# Mutating a nanobody against a cyclic nucleotide-binding domain protein

The target, a cyclic nucleotide-binding domain-containing protein from unclassified Candidatus Tectomicrobia: MDKLECVARIPLFEGFPQRLLKKIGALCVERNYQANEVICREGTTGLGLFFIVEGWVEVFGTSRAGREKSLALLGPGEMFGEMMILDNHPRSASVRSMQPATCYLMPQWDFKRLLKDYPEIAVKMLPTLVKRIRELDKAMVG

The starting nanobody: EVQLVESGGGLVQAGGSLRLSCVASGIDVSGNMMAWYRQPPGNERDWVATILKDRTPYADSVKGRFTVSRDNAKNTLYLQMNSLEPEDTATYYCWDRNNQIWGQGTLVTVSS

Modelled complex:
């Protein structure tokens, strides 16, 4: 599957004209990971937004007791790293691949500029963010 | 004592089915990320499937043939294995990611 087809399948970019999808693809760098490879570490800054093309990743954090705790599983078409970009704080969780995985990385500066040029992308992110907030609320109640 | 105990392994002909069970004792695993791994003879342990909440990813080699599920009332994780192939021969391990506990394993042998 070529890069334009991969970008077109990402829900965040669904329905955009081909010219915009090509521009988005040009901003992305392909990253390939082995199984069990750490992609992002809690407490670090700076890479950008990741879109999963192939494979599954685990989002995990460290409890006060020092133990790793799994927070989420993310698969093809999903993104991670968005909160660090939006609020400029260090990553609150780590991400590792569960199997060999391919991601597209959009550098932070490029994504911020893309949002300024195409604010409808930010609107499309809102349902994902709301879902993640609701899942956190359920964990706290329950 | 916290432990995971796998059962249901055995000898089966190619094309057959088996259902593995993993019973947890000493803790409630209902909210935990649980996984199945397998170790073929002479090889390293390979990931098979995971369950967390409503997400159940599978390794490509087993997708469509294996199904992971859990019964929270019985504190049990299951692996339903259909259309078994000789390449599925391995010791199968249950893993609780949250507590970092492995079971002892159950041997599955698939003959042609």
């Amino acid at each position: 599957m070529d890069k334009l087809e991969c970008v077109a399948r990402i829900p965040l970019f669904e329905g955009f004209p081909q010219r915009l999808l090509k521009k988005i693809g040009a901003l992305c760098v392909e990253r390939n990971y082995q199984a069990n490879e750490v992609i992002c570490r809690e407490g670090t800054t700076g890479l950008g937004l990741f879109f999963i093309v192939e494979g599954w990743v685990e989002v995990f954090g460290t409890s006060r007791a020092g133990r790793e705790k799994s927070l989420a599983l993310l698969g093809p078409g999903e993104m991670f790293g968005e909160m660090m970009i939006l609020d400029n704080h260090p990553r609150s969780a780590s991400v590792r691949s569960m199997q060999p995985a391919t991601c597209y990385l959009m550098p932070q500066w490029d994504f911020k500029r893309l949002l300024k040029d195409y604010p409808e992308i930010a609107v499309k992110m809102l349902p994902t963010l709301v879902k993640r907030i609701r899942e956190l609320d359920k964990a706290m109640v329950g | 004592e916290v432990q995971l105990v796998e059962s249901g392994g055995g000898l089966v002909q190619a094309g057959g089915s088996l259902r593995l069970s993993c019973v947890a004792s000493g803790i409630d695993v209902s909210g935990n990320m649980m996984a199945w791994y397998r170790q073929p003879p002479g090889n390293e342990r390979d990931w098979v499937a995971t369950i967390l909440k409503d997400r159940t990813p599978y390794a490509d080699s087993v997708k469509g043939r294996f199904t992971v599920s859990r019964d929270n009332a019985k504190n049990t994780l299951y692996l339903q294995m259909n259309s078994l192939e000789p390449e599925d021969t391995a010791t199968y391990y249950c893993w609780d990611r949250n507590n970092q506990i492995w079971g002892q394993g159950t041997l599955v042998t698939v003959s042609s």

The site lies mostly on target strands, where L73 and nearby W56 and M98 offer nonpolar surface, while E58, E68 and E78 supply negative charge. Mutations are all in the binder, numbered sequentially rather than by an antibody scheme. Every structure and binding effect here is computed, not measured.

## P57→V

Does P57→V hurt or help predicted binding? Neither. In CDR2, proline rests against target W56 and L73, while valine keeps only W56. Binder W47 also leaves target M98 and Q99, at no apparent cost. The starting design stays.

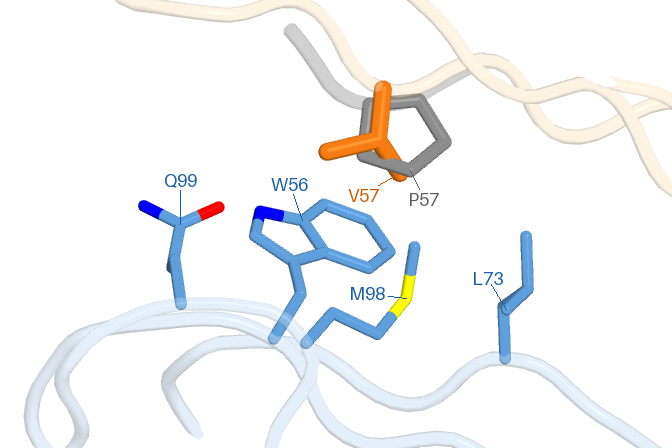
P57→V near target W56 and L73, with the old side chain gray, the new one orange and target residues blue. Dashes in these pictures mark polar contacts in a single prediction; the discussion ignores those that don't recur across predictions.

## R97→F

Is the binder predicted to be worse after R97→F? Yes, it binds worse. This CDR3 arginine forms salt bridges with target E58 and E68. Phenylalanine lies against E58, S70 and M98 instead, and the binder shifts. Leaving the acids without a polar partner is a likely cost, and R97 stays.

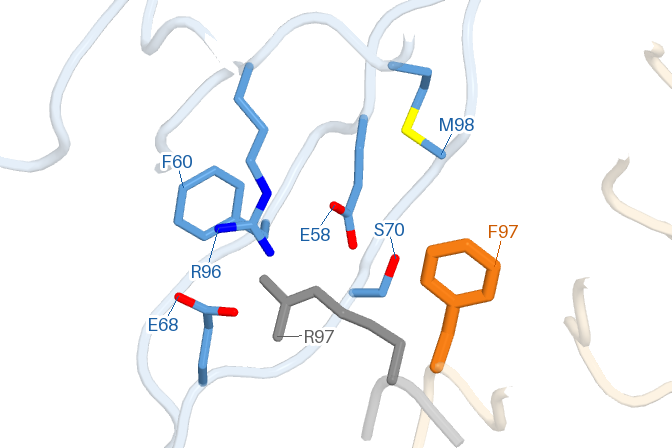
R97→F beside target E58, E68, S70 and M98.

## P57→G and R97→S

How do P57→G and R97→S together compare with the best design so far? The mutant probably matches it in predicted binding. Glycine only grazes target W56 and L73. Serine gives up the salt bridges but hydrogen-bonds to target E58 and S70, which may compensate. Neither mutation is kept.

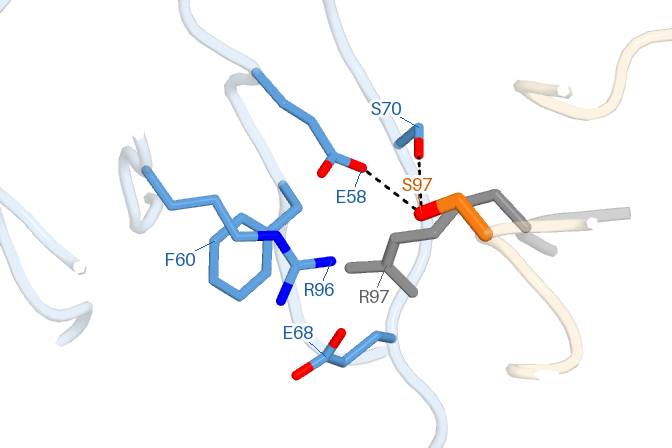
R97→S beside target E58, E68 and S70.

## N98→Y

Does predicted binding go up, go down or stay flat with N98→Y? It goes up. The CDR3 asparagine hardly reaches the target. Tyrosine hydrogen-bonds to target S63 and lies against R67 and K69, whose long side chains plausibly suit a ring. Binder N99 also gains a hydrogen bond to R67. Y98 is carried forward.

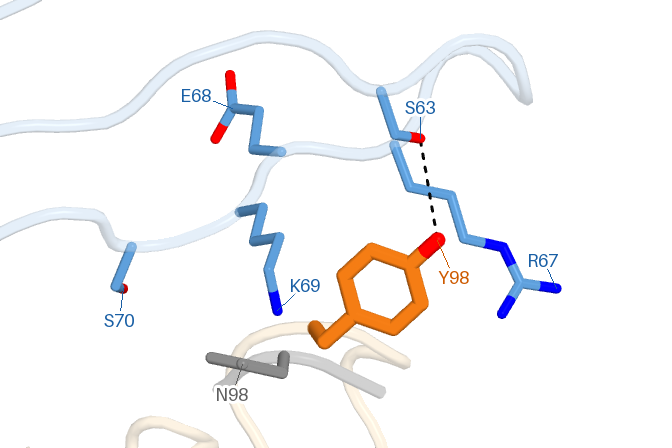
N98→Y near target S63, R67 and K69.

## L52→Y and Y98→W

Would you expect L52→Y with Y98→W to loosen the binder's hold? Yes, the predicted hold loosens greatly. In CDR2, L52 covers target S70, A72 and L73, but tyrosine meets only L73. Tryptophan at 98 contacts target E68 and K69, and the hydrogen bonds to S63 and R67 disappear. Either mutation could be responsible, and both are dropped.

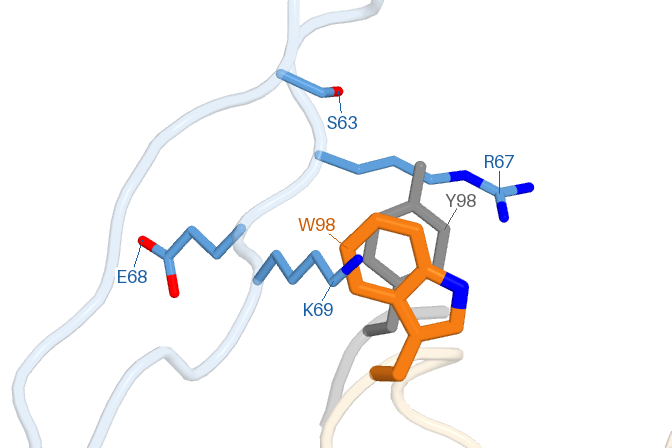
Y98→W near target S63, R67, E68 and K69.

## R55→K

Does R55→K help or hurt modelled binding? Neither. Like this CDR2 arginine, lysine lies against target W56 and L73, hydrogen-bonds to the L73 backbone and forms a salt bridge with E78. A long, positive side chain appears sufficient. R55 stays.

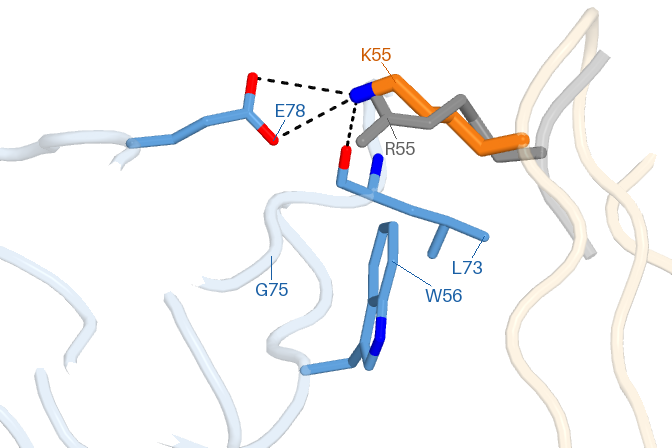
R55→K beside target W56, L73 and E78.

## G31→N and M33→L

Is the mutant with G31→N and M33→L a worse binder than the best design so far? No, it is predicted to bind better. In CDR1, G31 has no lasting target contact, whereas N31 makes a backbone hydrogen bond with target K69. Leucine keeps methionine's contacts with target E58 and S70 but loses L73. The credit cannot be divided, and both are carried forward.

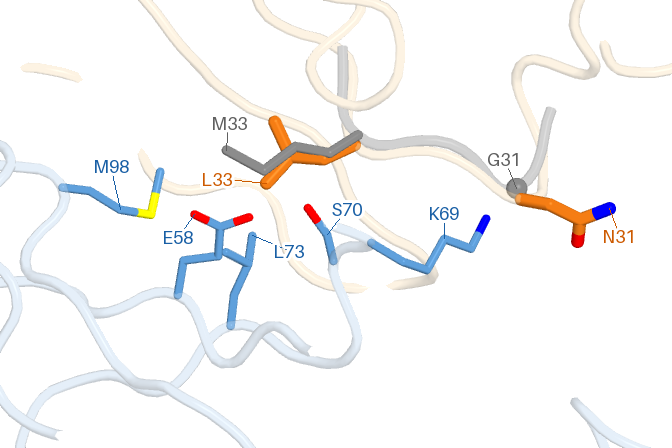
M33→L and G31→N near target E58, K69, S70 and L73.

## W95→E

How does W95→E measure up to the best design so far? It probably falls far short, with no reliable binding pose predicted. W95, at the base of CDR3, has no consistent target contact, so lost contacts do not explain this. Its ring may support the loop in a way a charged glutamate cannot. W95 stays.

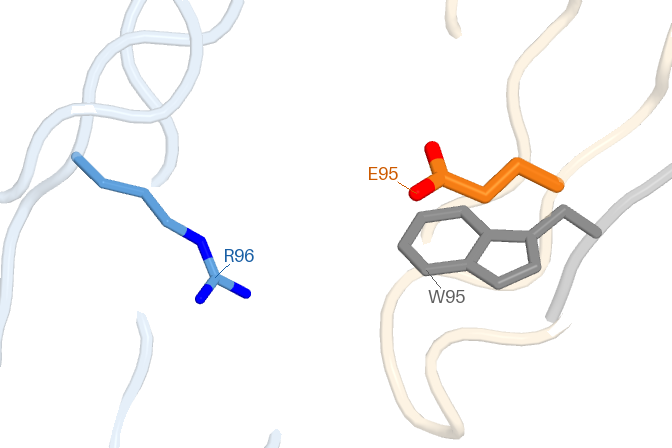
W95→E with target R96.

## K53→R

Is modelled binding up, down or flat after K53→R? Flat. Both residues hydrogen-bond from CDR2 to the backbone of target L71. Arginine also reaches target K138, without evident benefit, so K53 stays.

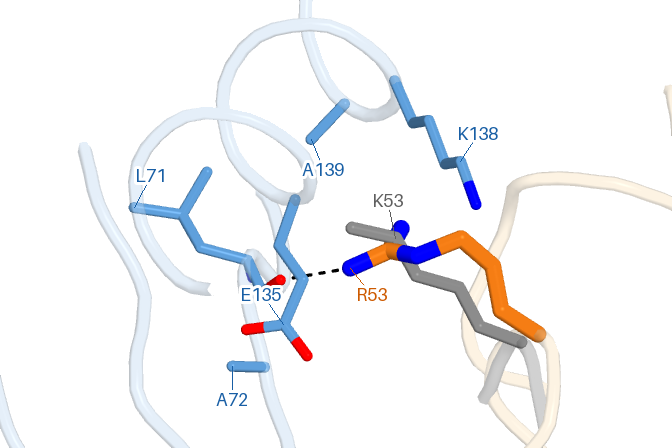
K53→R near target L71 and K138.

## L33→I

Should L33→I weaken the binder's grip? Yes, the predicted grip is far weaker. Leucine sits against target E58 and S70, while the isoleucine mutant finds no convincing pose. The two are the same size, which points to shape: isoleucine branches right beside the backbone and may fit poorly. L33 stays.

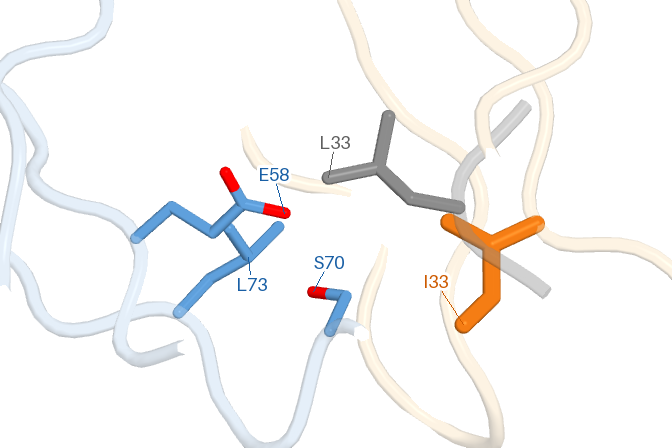
L33→I near target E58, S70 and L73.

## R55→K with N31 and L33

Does R55→K hurt or help predicted binding now that CDR1 has changed? Neither. Lysine again reproduces arginine's contacts with target W56, L73 and E78, supporting the idea that they are interchangeable here. R55 stays.

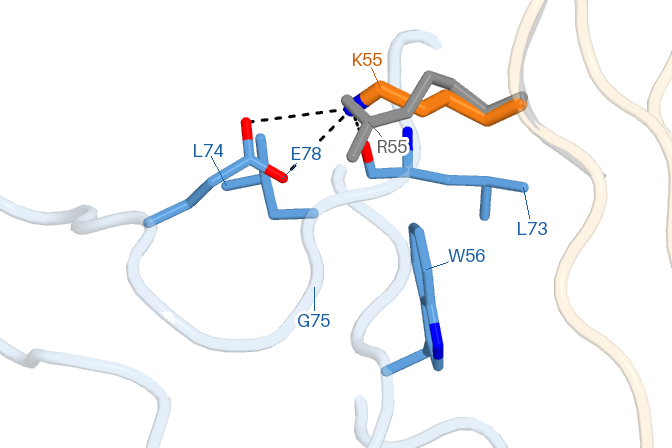
R55→K beside target W56, L73, G75 and E78.

## N32→D

Does N32→D make a worse binder? No, the mutant is predicted to bind better. The CDR1 asparagine hydrogen-bonds to target K69, yet aspartate holds no stable target contact. Binder L33 regains target L73, so the loop may settle differently, though the contacts do not fully explain the gain. D32 is carried forward.

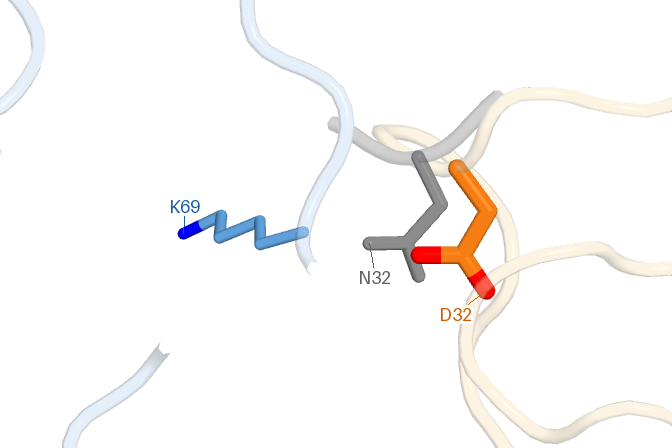
N32→D with target K69.

## R97→L

How does R97→L compare with the best design so far? Its predicted binding is probably much poorer. Arginine pairs with target E58 and E68, whereas leucine yields no dependable pose. Like phenylalanine, it offers neither charge nor hydrogen bonds, suggesting that this acidic patch needs a polar partner. R97 stays.

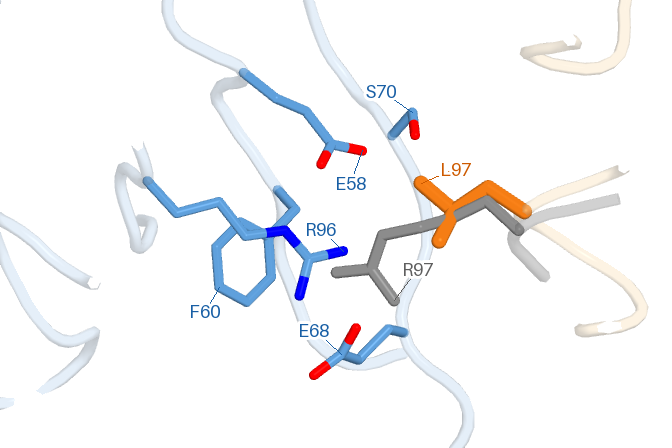
R97→L beside target E58 and E68.

## L33→R

Does L33→R send predicted binding up, send it down or leave it flat? It goes sharply down. Arginine trades leucine's packing against target E58, S70 and L73 for a hydrogen bond to S70. The binder shifts, and its L52 leaves target S70 and A72. A charge seems ill suited to this spot, even with E58 nearby. L33 stays.

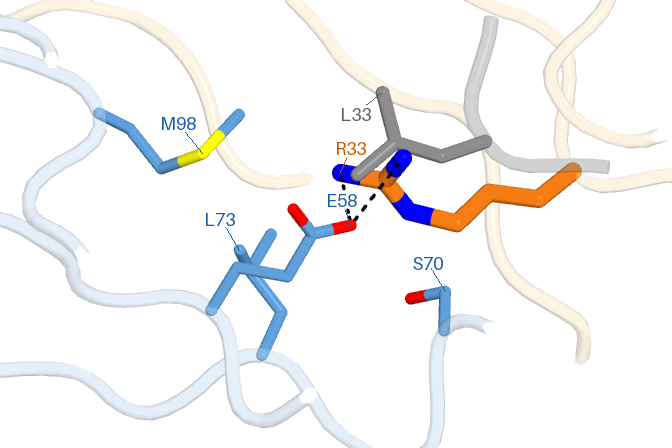
L33→R near target E58, S70 and L73.

## L33→V

Would you expect L33→V to loosen the hold? Yes, the modelled hold loosens greatly. Valine retains only target S70, losing E58 and L73, and binder K53 loses its hydrogen bond to target L71. Valine is shorter than leucine and branches early like isoleucine, and both features may count against it. L33 stays.

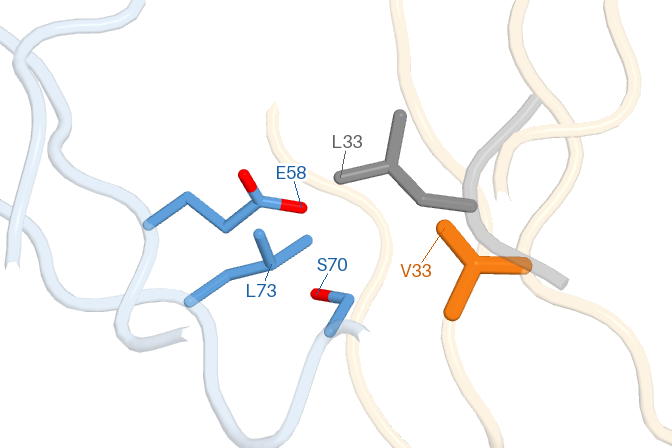
L33→V near target E58, S70 and L73.

## L33→Y

Does L33→Y help or hurt predicted binding? Neither. Tyrosine keeps leucine's contacts, adds target M98 and hydrogen-bonds to target R96, while binder R97 loses some packing against E68. There is apparently room for a larger uncharged side chain, but no advantage. L33 stays.

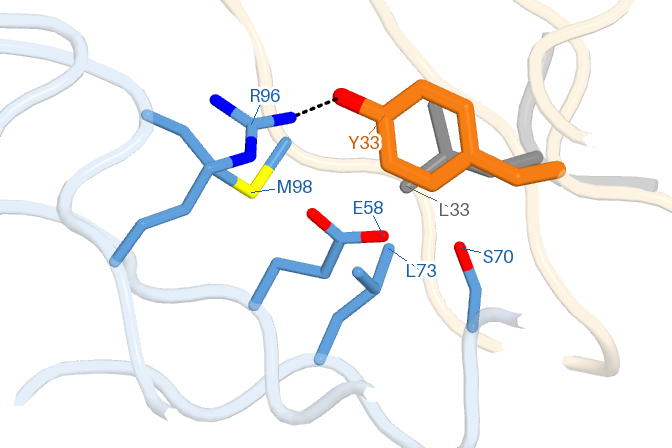
L33→Y near target E58, S70, L73, R96 and M98.

## The best design and what the target favors

The best design overall carries G31→N, N32→D, M33→L and N98→Y: EVQLVESGGGLVQAGGSLRLSCVASGIDVSNDLMAWYRQPPGNERDWVATILKDRTPYADSVKGRFTVSRDNAKNTLYLQMNSLEPEDTATYYCWDRYNQIWGQGTLVTVSS

It is predicted to bind far better than the starting nanobody, with moderate confidence in the modelled interface.

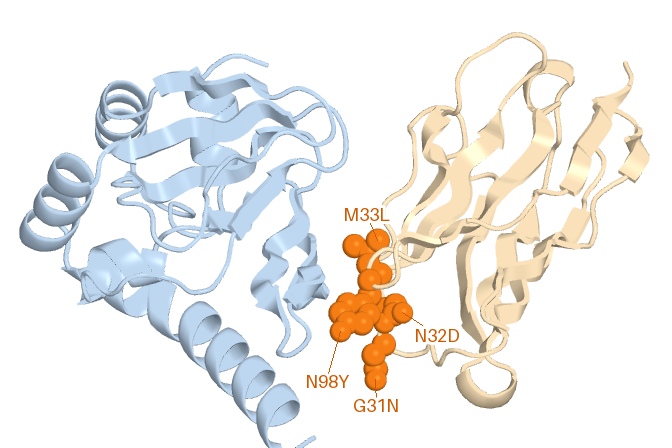
The final complex, with the target pale blue, the binder pale orange and side chains that differ from the start as orange spheres.

The predictions favor an uncharged side chain at binder position 33 that reaches across target E58, S70 and L73. Leucine and tyrosine serve, while isoleucine, valine and arginine are best avoided. Nearby, they favor aspartate at 32 and support N31, though only as tested with L33.

In CDR3, they favor a polar partner for target E58 at binder position 97, such as arginine, over phenylalanine or leucine. Tyrosine at 98 extends the interface to target S63, R67 and K69, and W95 is worth preserving despite its lack of steady contact.

In CDR2, either lysine or arginine suits position 53, by the target L71 backbone, and position 55, by target E78. Position 57 appears tolerant. Binder L52 covers target S70, A72 and L73, and the predictions disfavor pairing tyrosine there with tryptophan at 98.